Binding a Kutzneria carrier domain with an antibody Fv

How can an antibody grip a surface where greasy helical side chains lie among charges and exposed loop backbone? This site on a carrier domain-containing protein from Kutzneria poses that problem: burying hydrocarbon pays, but burying a polar group without a partner costs.

Target: MSSISEQTYQELASVILQCGGITVSIHRLSHRGTTFADIGVDSLGMLAVVRELEHRRRVDLGATAAQDCRTPHQLMSRLCEACDGEV

Starting Fv: VH: QVQLVQSGAEVKKPGASVKVSCKASGYTYDLPYMSWVRQAPGQGIEWMGWIVPDFDSINYAQKVQGRVTMTTDRSTSTAYMDLRSLRSDDTAVYYCARKKISLFTPLSPERNKIVWGQGTTVTVSS VL: DVVMTQSPLSLPVTLGQPASISCRSSQSVVNGRGQTYLNWFQQRPGQSPRRLIYKVSNRDSGVPDRFSGSGSGTDFTLKISRVEAEDVGFYYCMQSLRGKATFGGGTKVEIK

Backbone model:
């Protein structure tokens, strides 16, 4: 039985590939120690990733999200706050 | 079909702590948005906080910040709300609520439903 | 903190007639992309809360179409087009912008 978190990291991997041409496994993305820098996503890449997530979810992650979110976990936490705080 | 079954009623003295459990039963545990609310007798609903355990994402209401801890145990599909330094105005029915999260693709209406626990009465009295 | 103010506090209605509940937020509950995080909940006597409406006007699955939500900015309305006996209970608006939720004080709907 697959975790819904695996599906979420599959979608993040898709965004990273689309925005930066970087292939990364969901295992690596979900590892708590992994930073975007470790994956090869630099500052400009983070702006593109954040913009694409905001577009897909039609949310605002804040002007500093690309700078504040150094890890996939931090980015997903920020996205959760923006998308599903409805109880 | 998922059900949330909460622990039984508690009677506590001021200054004590209470830990309310909320066990998901039925179909499988998934990526939950787990929320806790409470309702004092004759009063409206007050949000206490939420947790998304897969991302270690936690947010508490300011009124209970510092006194509450929300955790989960994946092996038992159980969420916990631990409220410390109880006061008489913490007397309430405590509810857990679970919702699926999709961070990239909108959920279908049936997957976007909120499931509620039955409530746990906590009475704080001298 | 965003304060949610409901009116009326008590709403006696005749079966089959419309009902309307207002909710006002102390701040905008609209994000930078135009999405509005305003929800409506029902609590029947002796039951857990139930969400009826999310993001102003979207009905949850299984919610009858006699329930509708509207509004923008800071002013929101829940309408019941024809009140039925099962609609008795409390109704709450709730905002959830930026990950912190605030409920209104509630409106008691009862049959005259």
């Amino acid at each position: 039985m697959s975790s819904i978190s695996e599906q979420t990291y599959q979608e993040l991997a898709s965004v990273i590939l689309q925005c930066g041409g970087i292939t990364v496994s969901i295992h690596r993305l979900s590892h708590r120690g992994t930073t975007f820098a470790d994956i090869g996503v630099d500052s400009l890449g983070m702006l593109a990733v954040v913009r694409e997530l905001e577009h897909r979810r039609r949310v605002d992650l804040g002007a500093t999200a690309a700078q504040d979110c150094r890890t996939p976990h931090q980015l997903m936490s920020r996205l959760c706050e923006a998308c599903d705080g409805e109880v | 079909q998922v059900q949330l079954v909460q622990s039984g009623a508690e009677v506590k003295k001021p200054g004590a702590s209470v830990k309310v459990s909320c066990k998901a039963s039925g179909y499988t545990y998934d990526l939950p948005y787990m929320s806790w609310v409470r309702q004092a007798p004759g009063q409206g609903i007050e949000w206490m906080g939420w947790i998304v355990p897969d991302f270690d994402s936690i947010n508490y209401a300011q009124k209970v910040q510092g006194r509450v801890t929300m955790t989960t145990d994946r092996s038992t599909s159980t969420a916990y709300m631990d409220l410390r330094s109880l006061r008489s105005d913490d007397t309430a029915v405590y509810y857990c609520a679970r919702k699926k999260i999709s961070l990239f693709t909108p959920l279908s209406p049936e997957r976007n439903k909120i499931v509620w626990g039955q409530g746990t009465t906590v009475t704080v009295s001298s | 903190d965003v304060v949610m103010t409901q009116s009326p506090l008590s709403l006696p209605v005749t079966l089959g007639q419309p009902a309307s509940i207002s909710c006002r937020s102390s701040q905008s509950v609209v994000n930078g992309r135009g999405q509005t995080y305003l929800n409506w909940f029902q609590q029947r006597p002796g039951q857990s809360p139930r969400r009826l409406i999310y993001k102003v006007s979207n009905r949850d699955s299984g919610v009858p179409d006699r329930f509708s939500g509207s509004g923008s900015g800071t002013d929101f309305t829940l309408k019941i087009s024809r009140v039925e006996a099962e609609d008795v209970g409390f109704y709450y608006c709730m905002q959830s912008l930026r990950g912190k939720a605030t409920f209104g004080g509630g409106t008691k709907v009862e049959i005259k």

All structures and binding outcomes here are computed, not measured. Numbering runs sequentially along each chain. Binder residues are marked heavy or light; all others belong to the target. Each variant is built on the running best, initially the starting Fv.

Heavy L31, in CDR-H1, has no steady target contact. Does heavy L31I weaken binding?

Prediction: Not weaker; stronger, in fact, and the edit is kept. Isoleucine also lacks a steady partner, so direct contacts do not explain the gain.

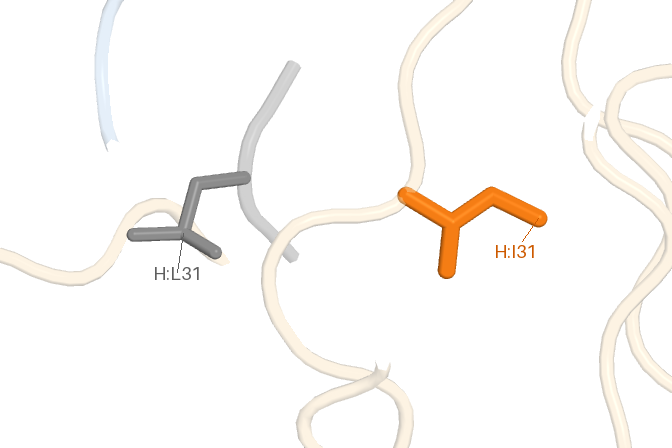
Heavy L31I is overlaid on the new pose, old side chain gray and new orange, with no target residue (blue elsewhere) near enough to draw. Dashes in these pictures mark polar contacts in a single prediction; the description keeps to bonds found in a majority of the models.

Heavy S57 hydrogen-bonds to S77, while light N31 and light S96 bond to the backbones of R58 and G85, respectively. Does heavy S57V with light N31D/S96A outperform the running best?

Prediction: Yes, it outperforms, and all three edits carry forward. Valine retains serine's packing against S77 and C80, alanine grazes G85, and aspartate sits beside the like-charged D60. A more hydrophobic contact may outweigh that repulsion, but no edit earns individual credit.

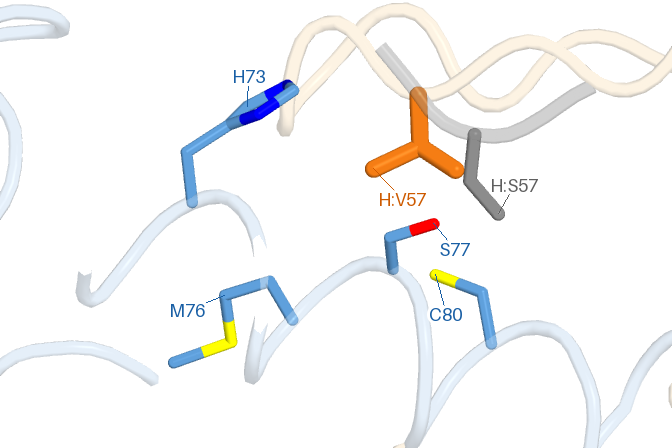
Heavy S57V appears with H73, M76, S77 and C80.

Light G32 bonds through its backbone to D60, light R98 forms a salt bridge with D60, and light N39 brushes E86 and V87. Does light G32E/N39D/R98N improve binding, or is it a liability?

Prediction: It's a severe liability. The variant cannot be placed reliably, so its contacts are unknown. Extra negative charge near an acidic stretch is a plausible cause.

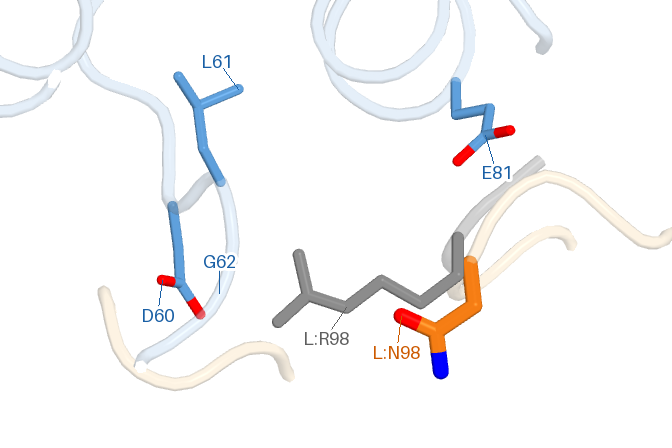
Light R98N is overlaid on the earlier pose with D60, L61, G62 and E81.

Heavy Y29 and light V30 lack steady contacts, and light A96 grazes G85. Imagine heavy Y29S with light V30L/A96S: how would affinity compare?

Prediction: Comparable affinity, so the running best stays. The first two positions remain disengaged. Light S96 regains its G85 backbone bond while light Y37 loses one to A82, possibly an even trade.

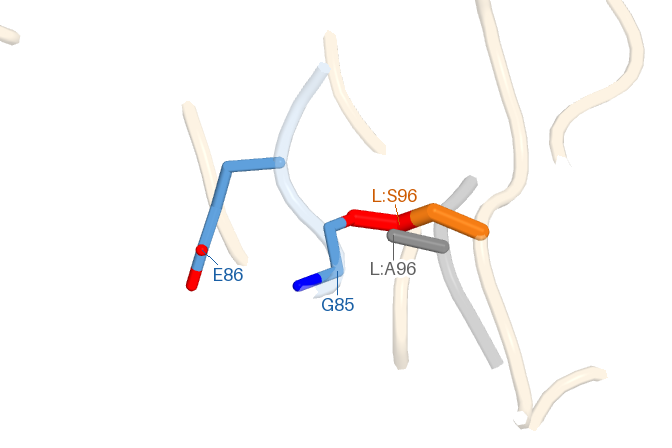
Light A96S appears with G85 and E86.

Heavy V52 rests on C80, heavy P106 on R57, and light R33 along R58 to D60. Does heavy V52F/P106E with light R33Y make a weaker binder?

Prediction: Yes, a weaker binder. Phenylalanine keeps C80 and tyrosine covers E54, R58 and V59, but glutamate scarcely reaches R57. Losing proline's packing and rigidity in CDR-H3 may contribute.

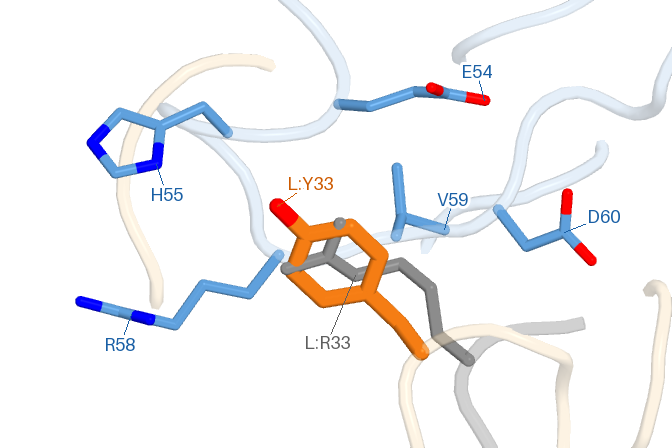
Light R33Y appears with E54, R58, V59 and D60.

Heavy D30 only brushes I4. Does heavy D30R outperform the running best at binding?

Prediction: No, it underperforms badly. Arginine lies against M1 and S2, the pose shifts, and heavy W50 loses E81. Reversing this peripheral charge apparently disturbs contacts farther in.

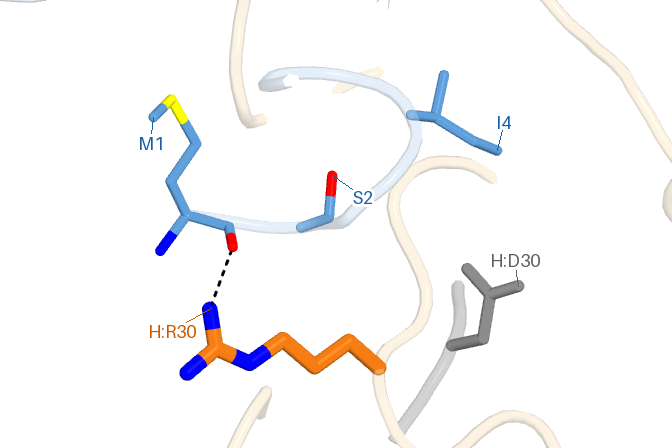
Heavy D30R appears with M1, S2 and I4.

Light D31, in CDR-L1, lies against D60, acid beside acid. Does light D31Y improve binding, or is it a liability?

Prediction: It improves binding and joins the running best. Tyrosine packs against L61 and G62 and hydrogen-bonds to R78 and the L61 backbone. Both the new contacts and relief of repulsion probably help.

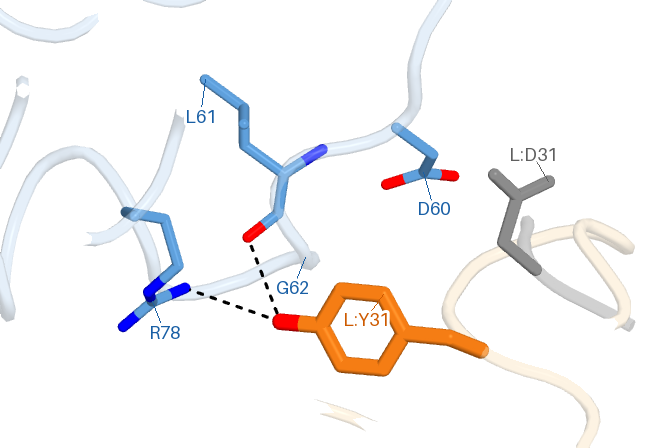
Light D31Y appears with D60, L61, G62 and R78.

Heavy I31 now leans on I4. Imagine reverting it with heavy I31L: how would affinity compare?

Prediction: Lower affinity than the running best. Leucine still meets I4, but light Y31 loses its R78 bond. Isoleucine is thus preferred in two backgrounds, perhaps because branching near the backbone shapes the loop.

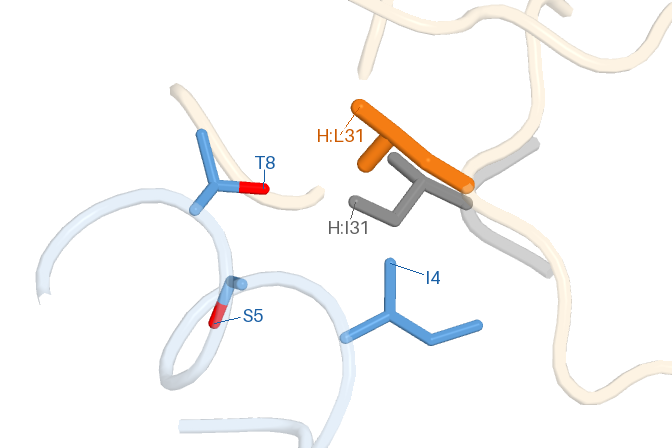
Heavy I31L appears with I4, S5 and T8.

Light Y37 bonds to the A82 backbone, while light N39 and light A96 skim the target's tail around E86. Does light Y37P/N39F/A96M weaken binding?

Prediction: Yes, it binds more weakly. Proline and phenylalanine find no steady partners, methionine meets D84, and the pose moves. Removing tyrosine's anchor may be part of the cost.

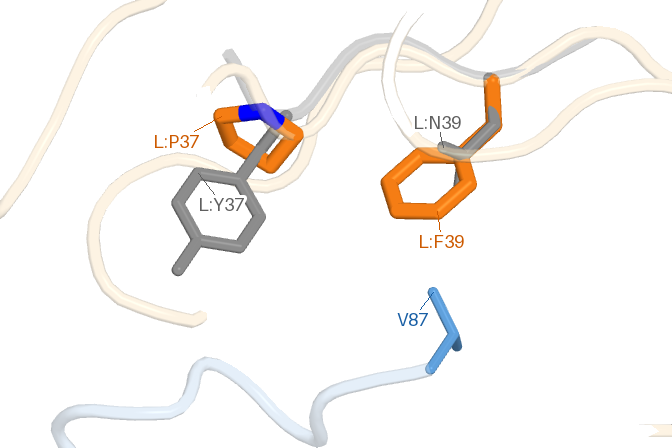
Light Y37P/N39F appears with V87, the old binder overlaid on the new pose.

Heavy I31 touches I4, heavy W50 covers C80 and E81, and heavy F55 spans S5, T8, Y9 and M76. Does heavy I31W/W50F/F55L outperform the running best?

Prediction: No, it underperforms. Heavy F50 keeps both partners and adds D84, but heavy W31 hardly reaches I4 and heavy L55 gives up Y9 and M76. Leucine may be too small for that patch, though the edits are not separated.

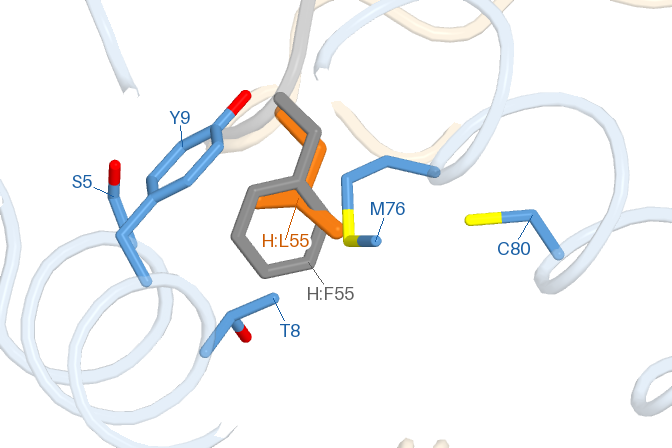
Heavy F55L appears with S5, T8, Y9, M76 and C80.

Heavy S35 grazes V87, heavy S102 bonds through its backbone to R57, and light Y54 has no steady contact. Does heavy S35N/S102E with light Y54L help binding, or is it a liability?

Prediction: It's a major liability. In a shifted pose, asparagine is disengaged, glutamate merely brushes C83, and leucine meets E86. The lost R57 bond may have helped seat CDR-H3.

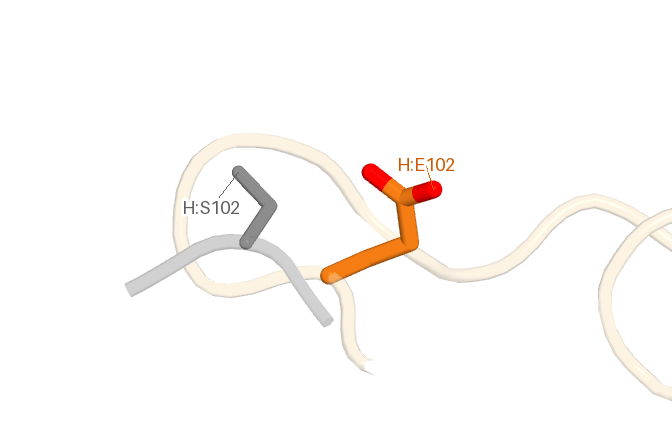
Heavy S102E appears with no target residue near enough to draw.

Heavy D56 makes a salt bridge with R32 and a backbone bond to H73; heavy S35 skims V87, and heavy T105 skims R56 and R57. Imagine heavy S35R/D56G/T105S: how would affinity compare?

Prediction: Far lower affinity. Arginine pairs with D84, but glycine loses both of aspartate's bonds and heavy S105 has no steady partner. One new salt bridge seemingly cannot repay the disruption.

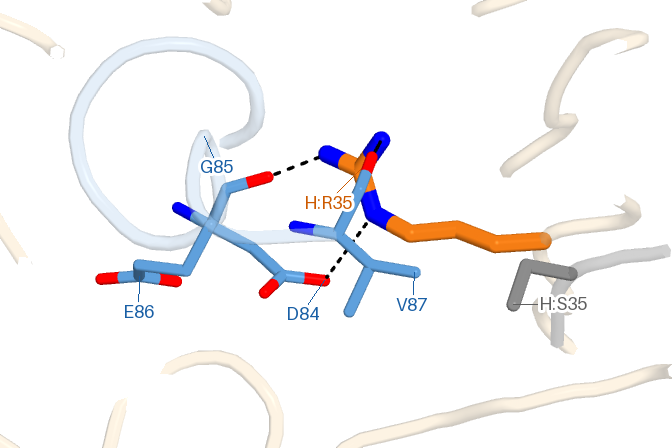
Heavy S35R appears with D84, G85, E86 and V87.

Light R33 pairs with D60, light Y37 holds A82, and light M94 rests against V87. Does light R33N/Y37S/M94Y make a weaker binder?

Prediction: Yes, a much weaker one. Asparagine moves to R58 and V59, serine just reaches G85, and tyrosine has no steady contact. Giving up three footholds together probably explains the drop.

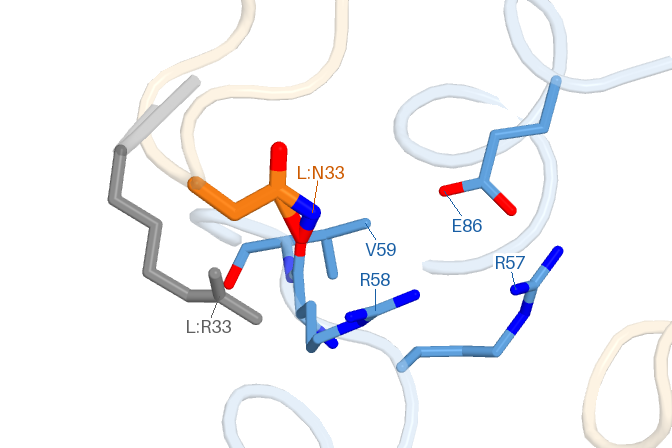
Light R33N appears with R57, R58, V59 and E86, the old binder overlaid on the new pose.

Heavy R111, in CDR-H3, has no steady partner on the target. Does heavy R111E outperform the running best?

Prediction: No, they perform alike, and arginine stays. Glutamate is equally disengaged, which likely makes the charge reversal tolerable.

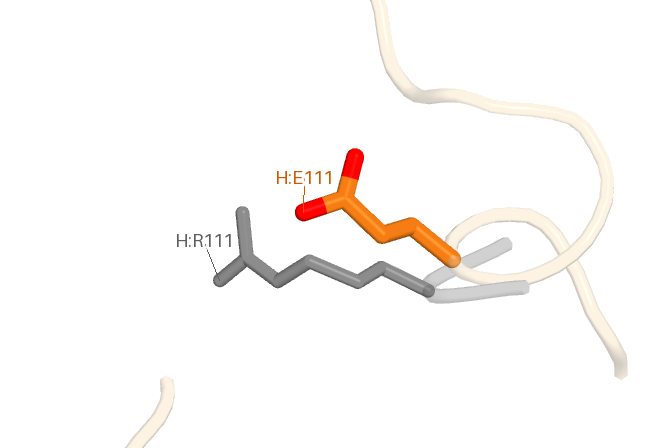
Heavy R111E appears with no target residue within drawing range.

Light Y37 both packs against A82 and hydrogen-bonds to its backbone. Does light Y37F improve binding, or is it a liability?

Prediction: It's a liability. The ring keeps A82 and adds E86, but the hydrogen bond disappears. Since only the hydroxyl is removed, that bond probably matters, consistent with the variants carrying proline or serine here.

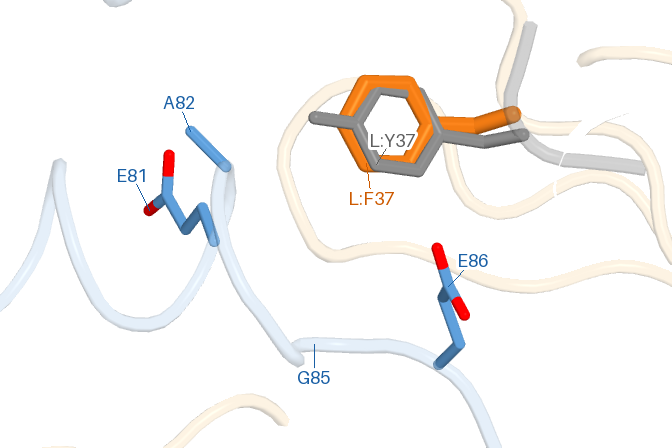
Light Y37F appears with E81, A82, G85 and E86.

Heavy D30 brushes I4, heavy D56 pairs with R32, and light R33 pairs with D60. Imagine heavy D30S/D56G with light R33K: how would affinity compare?

Prediction: Much lower affinity. Serine, glycine and lysine only graze S2, H73 and D60, respectively. Losing both salt bridges is a likely cause; lysine keeps the charge without keeping the contact.

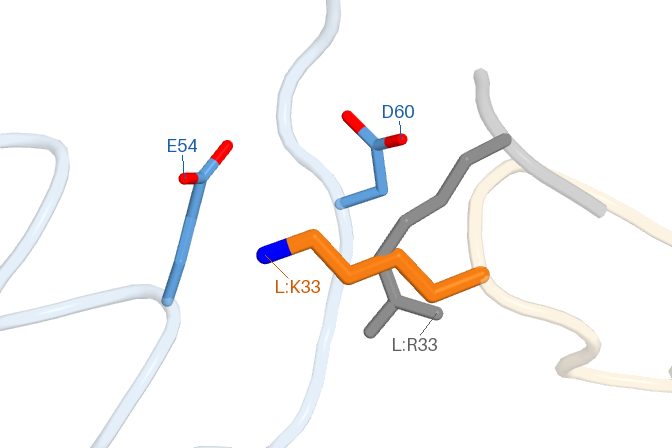
Light R33K appears with E54 and D60.

Light A96, in CDR-L3, now skims E86. Does light A96S alone weaken binding?

Prediction: Not weaker, just equivalent, so alanine stays. Serine makes no steady contact, suggesting that either small residue serves.

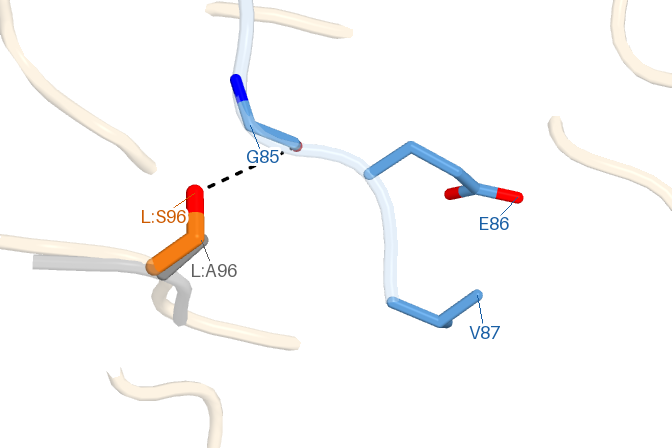
Light A96S appears with G85, E86 and V87.

The overall best carries heavy L31I/S57V and light N31Y/S96A. It is predicted to bind far better than the start, with a confidently modelled interface.

Final Fv: VH: QVQLVQSGAEVKKPGASVKVSCKASGYTYDIPYMSWVRQAPGQGIEWMGWIVPDFDVINYAQKVQGRVTMTTDRSTSTAYMDLRSLRSDDTAVYYCARKKISLFTPLSPERNKIVWGQGTTVTVSS VL: DVVMTQSPLSLPVTLGQPASISCRSSQSVVYGRGQTYLNWFQQRPGQSPRRLIYKVSNRDSGVPDRFSGSGSGTDFTLKISRVEAEDVGFYYCMQALRGKATFGGGTKVEIK

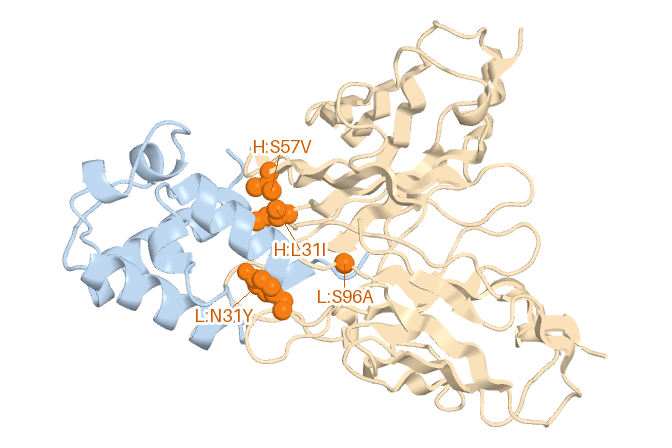
The final complex shows the target pale blue, the binder pale orange, and side chains changed from the start as orange spheres.

What, then, does this target want? The predictions favor hydrophobic cover for its helices: heavy W50, heavy V52 and heavy V57 around C80, a ring at heavy F55 across Y9 and M76, and heavy I31 rather than leucine beside I4. Heavy L103 and heavy F104 pack around L79, and light M94 against V87, though none is tested alone.

Around that core, the predictions favor tyrosines that reach target backbone, light Y31 at L61 and light Y37 at A82. Evidence from combined edits also supports matched charges, heavy D56 with R32 and light R33 with D60, and the small heavy S102 beside R57. They argue against acids near D60, arginine in place of heavy D30, and trimming side chains that supply these hydrogen bonds and salt bridges.